Our target is a phosphoesterase, an enzyme of the kind that hydrolyses phosphate esters. The site we are looking at spans several beta strands and their neighbouring loops, with hydrophobic side chains lying among acidic ones.

Here is the target: MQIGVIADTHSKMRPEALEALKGSDLILHAGDVGRDEVLEALEAIAPVVAIRGNIDKTGRAANLPDVQDLEFLGHAFYMLHDVKTLDIDPQGRYRVVIAGHSHKPRNEWVGDVLYFNPGGAGPRRFTLPITVGRLEVNEDGVSGEIIELPV

And here is our starting design, a 93-residue minibinder: MRYVAEVEVRGRRYRALIVAKPAPGRPDRLDVFFMLRAPGSPPLLAFARRAPADEGEIIRETYRRFREFLRRNRERMPAEMMEVADALERAAQ

The predicted pose of the binder on its target:
């Protein structure tokens, strides 16, 4: 099972991001979506599950949940916008914690939990790469990949 | 396979979508996705099962797993969500 992961689009839907996400079985958006056209473009590729980020005050994105519990092939996922607001211990409860907000890619195991941030896919933050993520999921485990866009 | 059901619980409309498709490179396997479009926090599940499979069995297994998911996540789910699960199961009979 292949899961596309994107965050911090801030109303900018880059064609390079859409191309990199093609072939996903589903797409997760970790917040700061912006305009509805971002969700529409992603929905043309695969089913989309999105959460609300700091800027999401209007349109479809304003009505998204702040956090999302998910389960894929027996693995529990927790998606929130800002990992610094995590107020639960994910060890023994979640396999994957997905976040955005920082625009900093993260693909790091801490204990039995994969902390995954796809980075920012929208407007460039001065020194940060423009990225999306991919999660490969099977019954035996989860692995992540950060994909830097050619922009 | 694509199965859609709609139910109304406490004056709100819920749409369930079940998609089962061949796993890439695994002809003996189906990947099954469940999405519930609901206000607030729509649940999403995915699981694998052996192919071939009867549509009725896929639907029943999906709703069984949905109920288990709700029990594990009770503190984050709207109170009416078990009623939604009950209504979906009745609609599939």
């Amino acid at each position: 099972m292949q899961i596309g992961v994107i965050a911090d689009t801030h109303s900018k839907m880059r064609p390079e991001a859409l191309e990199a996400l093609k072939g996903s079985d589903l797409i997760l958006h970790a917040g700061d979506v912006g305009r509805d056209e971002v969700l529409e473009a992603l929905e043309a590729i695969a089913p989309v599950v999105a959460i609300r980020g700091n800027i999401d005050k209007t349109g479809r994105a304003a009505n998204l949940p702040d956090v999302q519990d998910l389960e894929f092939l027996g693995h529990a996922f927790y998606m929130l916008h800002d990992v610094k607001t995590l107020d639960i211990d994910p060890q023994g409860r979640y396999r994957v914690v997905i976040a955005g907000h920082s625009h900093k890619p993260r693909n790091e195991w801490v204990g039995d939990v994969l902390y995954f941030n796809p980075g920012g896919a929208g407007p460039r933050r001065f020194t940060l790469p423009i990225t999306v993520g991919r999660l490969e999921v099977n019954e035996d485990g989860v692995s992540g990949e950060i994909i830097e866009l050619p922009v | 396979m694509r199965y859609v059901a709609e139910v109304e619980v406490r004056g709100r409309r819920y749409r369930a979508l079940i998609v089962a498709k061949p796993a890439p490179g695994r002809p003996d396997r189906l990947d099954v996705f469940f999405m519930l479009r609901a206000p607030g926090s729509p649940p999403l599940l995915a699981f694998a099962r052996r192919a071939p499979a009867d549509e009725g069995e896929i639907i029943r297994e999906t709703y069984r797993r949905f109920r288990e998911f709700l029990r594990r996540n009770r503190e984050r789910m709207p109170a009416e969500m078990m009623e939604v699960a009950d209504a979906l199961e009745r609609a599939a009979q």

All the structures and binding effects that follow are computed, and none is measured.

At the outset, the binder's sheet lays F33 on target M1, D25 and L26, M35 on target P47, and A46 on target F72, while its helix sets F69 against target D69, L70 and E71. Binder K21, R72 and R76 form salt bridges with target D25, E71 and D69, respectively. Each step makes one or more swaps in the best design so far and is judged against that design.

We begin with L45E, on the binder's fourth strand. Carrying this swap, the modelled complex appears less stable than the start. The leucine only grazes target E71, and the glutamate finds no lasting partner. A salt bridge appears between binder R37 and target E43, but putting an acid near target E71 may cost more than that returns.

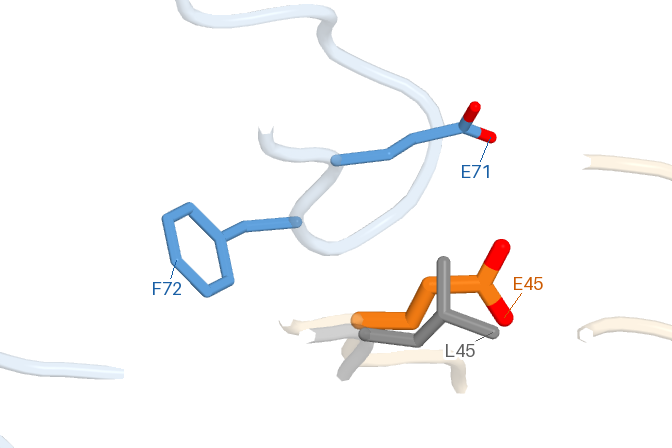
The L45E swap beside target E71 and F72, with the old side chain gray, the new one orange and target residues blue. Dashes in these pictures mark polar contacts in a single prediction; only those that persist from model to model count as bonds in the text.

Step two pairs K21R, on the second strand, with P42N, in a loop. The predicted outcome is a wash. Arginine keeps the lysine's salt bridge to target D25, and position 42 trades a glancing contact with target P65 for a backbone hydrogen bond to target Q68. We keep neither swap.

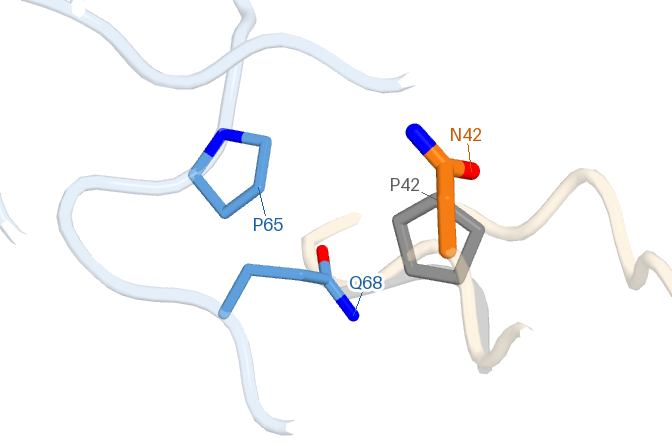
The P42N swap with target P65 and Q68.

With A46E, on the fourth strand, the computed complex seems far more loosely bound. The alanine rests on target F72, whereas the variant cannot be placed reliably on the target. A long, charged side chain probably fits poorly against this hydrophobic spot.

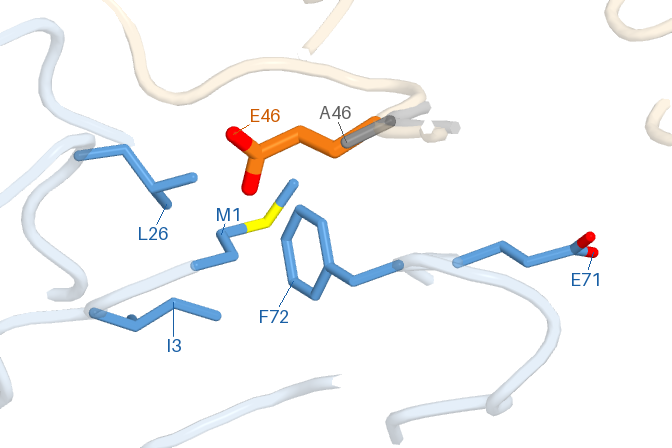
The A46E variant laid onto the earlier design's pose, with target M1, I3, L26, E71 and F72.

Now we turn to the helix and R76W, which is predicted to make the complex less stable. Although it lies near the like charge of target R93, the arginine pairs with target D69, leans on target Y78 and hydrogen bonds to target Y94. Tryptophan yields no trustworthy arrangement, perhaps because its bulk cannot replace that polar network.

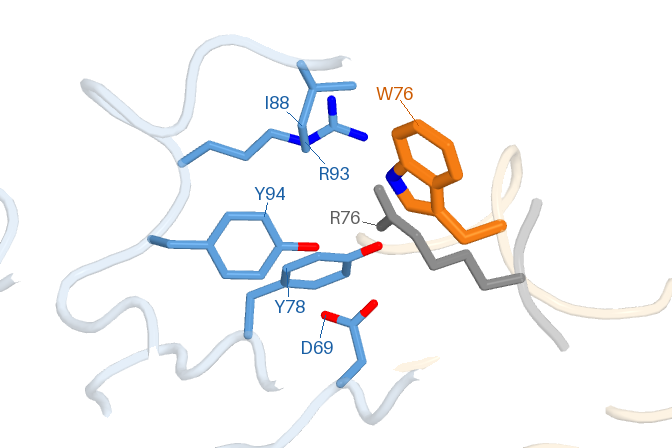
The R76W swap among target D69, Y78, R93 and Y94.

For K21Y, the predicted outcome is a large loss. Lysine pairs with target D25, and with tyrosine the binder's placement becomes uncertain. Since arginine is tolerated here, positive charge is likely what matters.

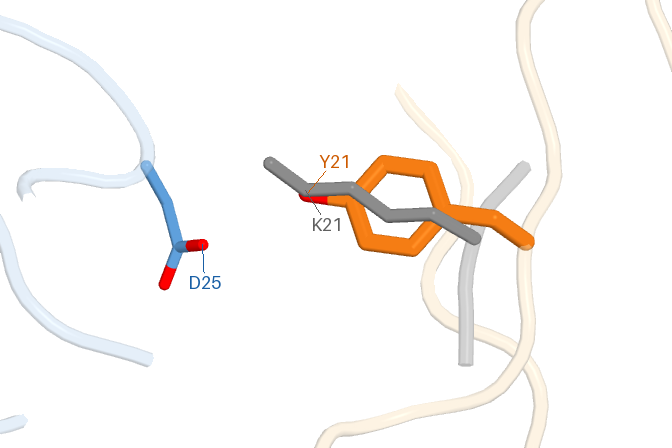
The K21Y swap next to target D25.

Step six takes P42N alone, and the modelled complex seems just as tightly bound. Again the light touch on target P65 gives way to a backbone hydrogen bond with target Q68. An added hydrogen bond need not pay, possibly because water serves those groups about as well. We stay with the starting design.

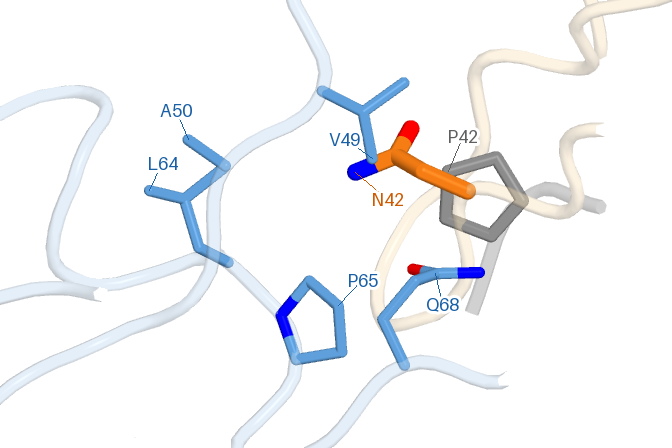
The P42N swap amid target V49, L64, P65 and Q68.

Carrying R29L and F33M, both on the third strand, the computed complex appears far less stable. Beforehand, binder R29 just brushes target L73, while F33 covers target M1, D25 and L26. Afterwards there is no dependable structure to inspect. Losing the broad aromatic ring is a plausible cause, but we cannot separate the two swaps.

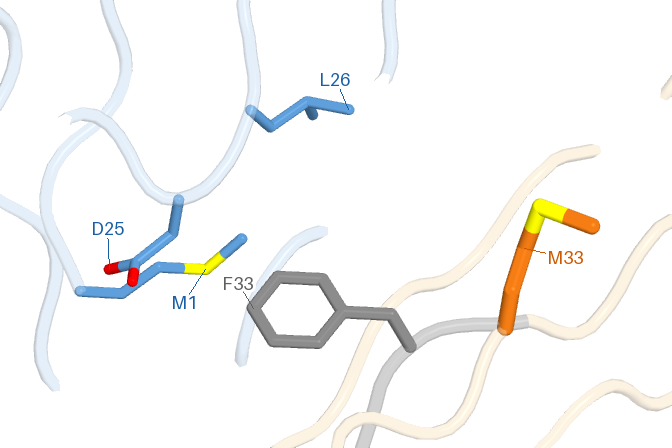
The F33M swap with target M1, D25 and L26.

On the same strand comes M35F, and the predicted outcome is a large gain. Methionine reaches only target P47, whereas phenylalanine also meets target L26 and V49, so the rigid ring seems to fill this hydrophobic patch more fully. Elsewhere, binder P43 settles on target V48, binder L44 makes a backbone hydrogen bond to target Q68, and binder R50 reaches target L73. We carry M35F forward.

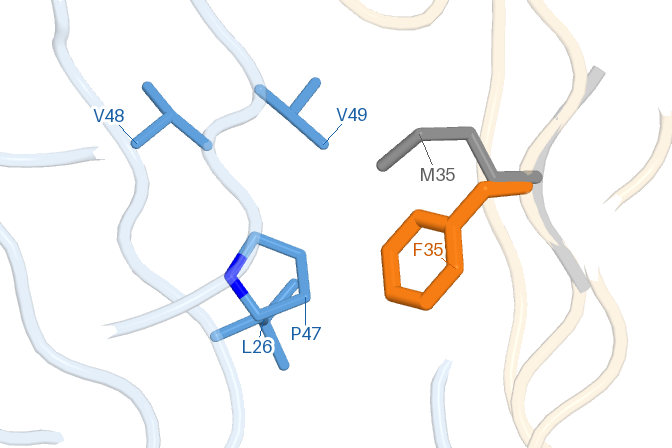
The M35F swap with target L26, P47, V48 and V49.

With P43F added on the fourth strand, the modelled complex seems more tightly bound. Proline sits against target V48. Phenylalanine lies on target P47 and forms a hydrogen bond with target V48, backbone to backbone, while binder A46 regains its contact with target F72. Proline lacks an amide hydrogen and restricts the chain, so replacing it may help the strand pair up. This swap stays too.

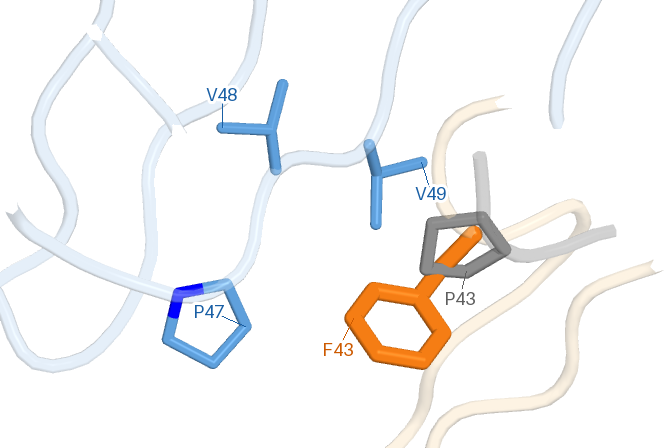
The P43F swap alongside target P47, V48 and V49.

Further along that strand, R50V gives a complex predicted to be far less stable than the best design so far. The arginine lies against target L73 and forms a salt bridge with target E139, and the valine variant has no clear docking position. A short, uncharged side chain presumably cannot do both jobs.

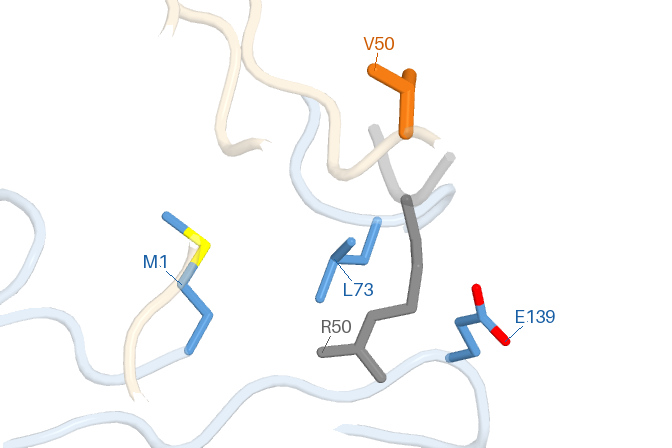
The R50V swap near target M1, L73 and E139.

Step eleven combines S41Y, in the loop, with L44A, on the fourth strand. The computed outcome is a gain. Serine scarcely reaches target R60, while tyrosine rests on target P65 and Q68 and hydrogen bonds to the latter. Position 44 exchanges its backbone hydrogen bond to target Q68 for packing against target L26 and F72.

The whole binder also shifts. Its R29 now pairs with target E139, its D31 moves from target M1 to L73, its F33 leaves target D25 and picks up P47, and its F35 lets go of target L26. The small alanine may let the sheet reseat while the tyrosine extends the interface, though neither can claim the credit alone. We keep both.

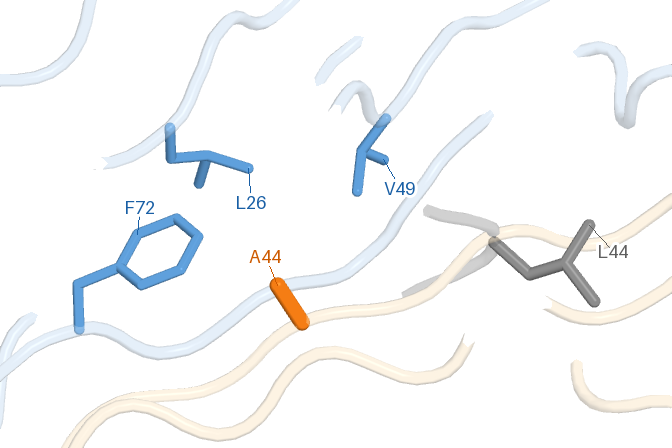
The L44A swap, with the old binder laid onto the new pose, beside target L26, V49 and F72.

With R37E, on the third strand, the predicted complex seems just as tightly bound. The arginine sits near the positive charge of target R60, and the glutamate makes no persistent contact. That repulsion apparently costs little, and we leave R37 in place.

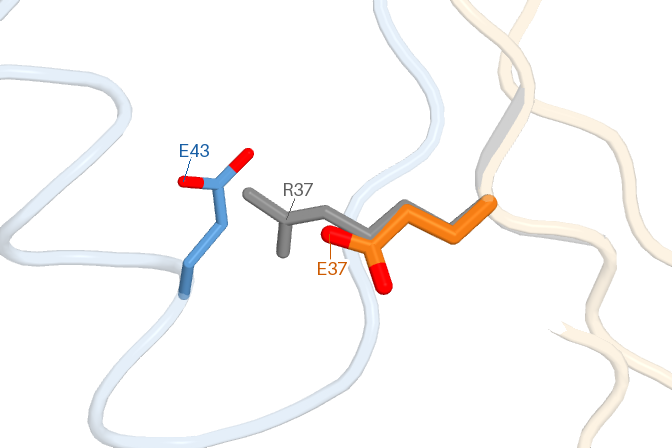
The R37E swap with target E43.

Carrying R29A in the sheet and F69I in the helix, the modelled complex appears far less stable. Binder R29 gives up its salt bridge to target E139, binder F69 gives up its seat on target D69, L70 and E71, and neither replacement holds a contact. Binder Y41 also loses its hydrogen bond to target Q68, and binder R76 leaves target V67. A new salt bridge from binder R37 to target E43 does not compensate. Either swap, or both, could be responsible.

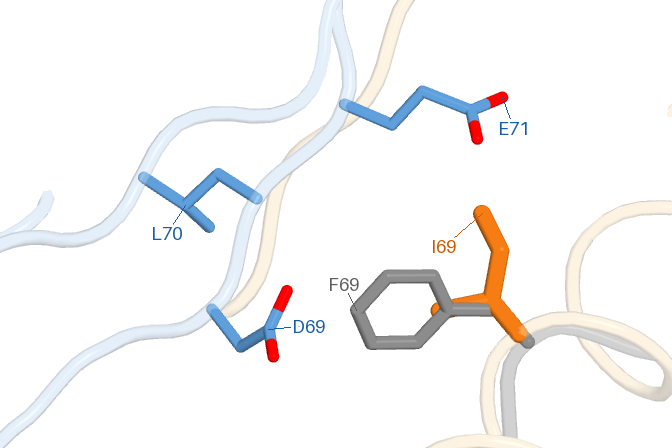
The F69I swap by target D69, L70 and E71.

For D31S together with A44S, the predicted outcome is a large loss. Position 31 comes away from target L73, and position 44 leaves target L26 and F72 to hydrogen bond with target Q68. The binder shifts, parting its R29 from target E139, its F35 from target V48 and its R37 from target R60. A hydroxyl may be unwelcome in the alanine's hydrophobic niche, but D31S could contribute as well.

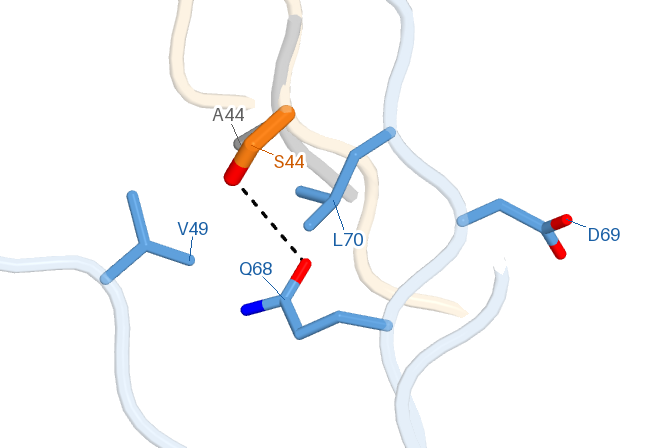
The A44S swap, with the old binder laid onto the new pose, near target V49, Q68, D69 and L70.

With A46D and F47Y, neighbours on the fourth strand, the computed complex seems far more loosely bound. Yet aspartate keeps the alanine's packing on target M1, F72 and L73 and its backbone hydrogen bonds with target E71 and L73, and either ring at 47 only skims target L73. Binder D31 and R76 do lose touch with target L73 and V67, but the contacts hardly explain so large a drop. Burying a charge at 46 is a likely cost, consistent with A46E, although F47Y is not tested alone.

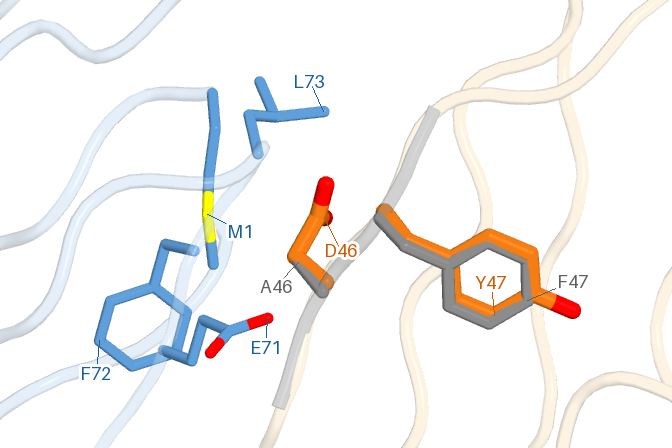
The A46D and F47Y swaps with target M1, E71, F72 and L73.

Carrying N73H, in the helix, the modelled complex appears about as stable as the best design so far. Histidine rests on target D69, which asparagine only brushes. The closer contact brings no evident benefit, and we do not keep it.

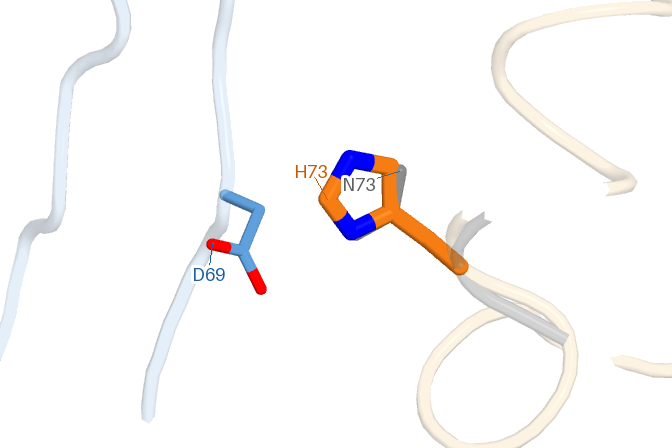
The N73H swap next to target D69.

So the best design overall carries M35F, S41Y, P43F and L44A. It is predicted to bind far better than the start, with a confidently modelled interface.

Here is its sequence: MRYVAEVEVRGRRYRALIVAKPAPGRPDRLDVFFFLRAPGYPFALAFARRAPADEGEIIRETYRRFREFLRRNRERMPAEMMEVADALERAAQ

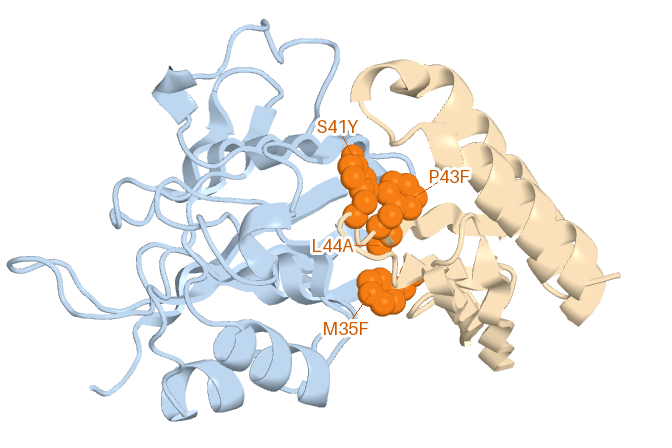
The whole final complex, with the target pale blue, the binder pale orange and the side chains that differ from the start as orange spheres.

What, then, does this target want from a binder? The predictions favor a hydrophobic centre, with phenylalanines at binder positions 33, 35 and 43 that together cover target M1, L26, P47 through V49 and, in the final arrangement, L70. They favor small, nonpolar alanines at 44 and 46 against target F72, with the backbone at 46 bonded to the target's own. Alanine at 44 earns its place jointly with tyrosine at 41, which meets target P65 and Q68, and binder F69 adds an aromatic contact from the helix.

Around that centre, they favor positive side chains facing the target's acids: lysine or arginine at 21 for D25, and arginine at 76 for D69. Binder R72 pairs with target E71, though it is never varied, and target E139 takes binder R50 before the shift and R29 after it. Binder positions 37, 42 and 73 tolerate the swaps tried. What the predictions warn against is placing acids at 45 or 46, removing the charges at 21, 50 or 76, and making paired swaps that strip the rings from 33 or 69 or turn 44 polar.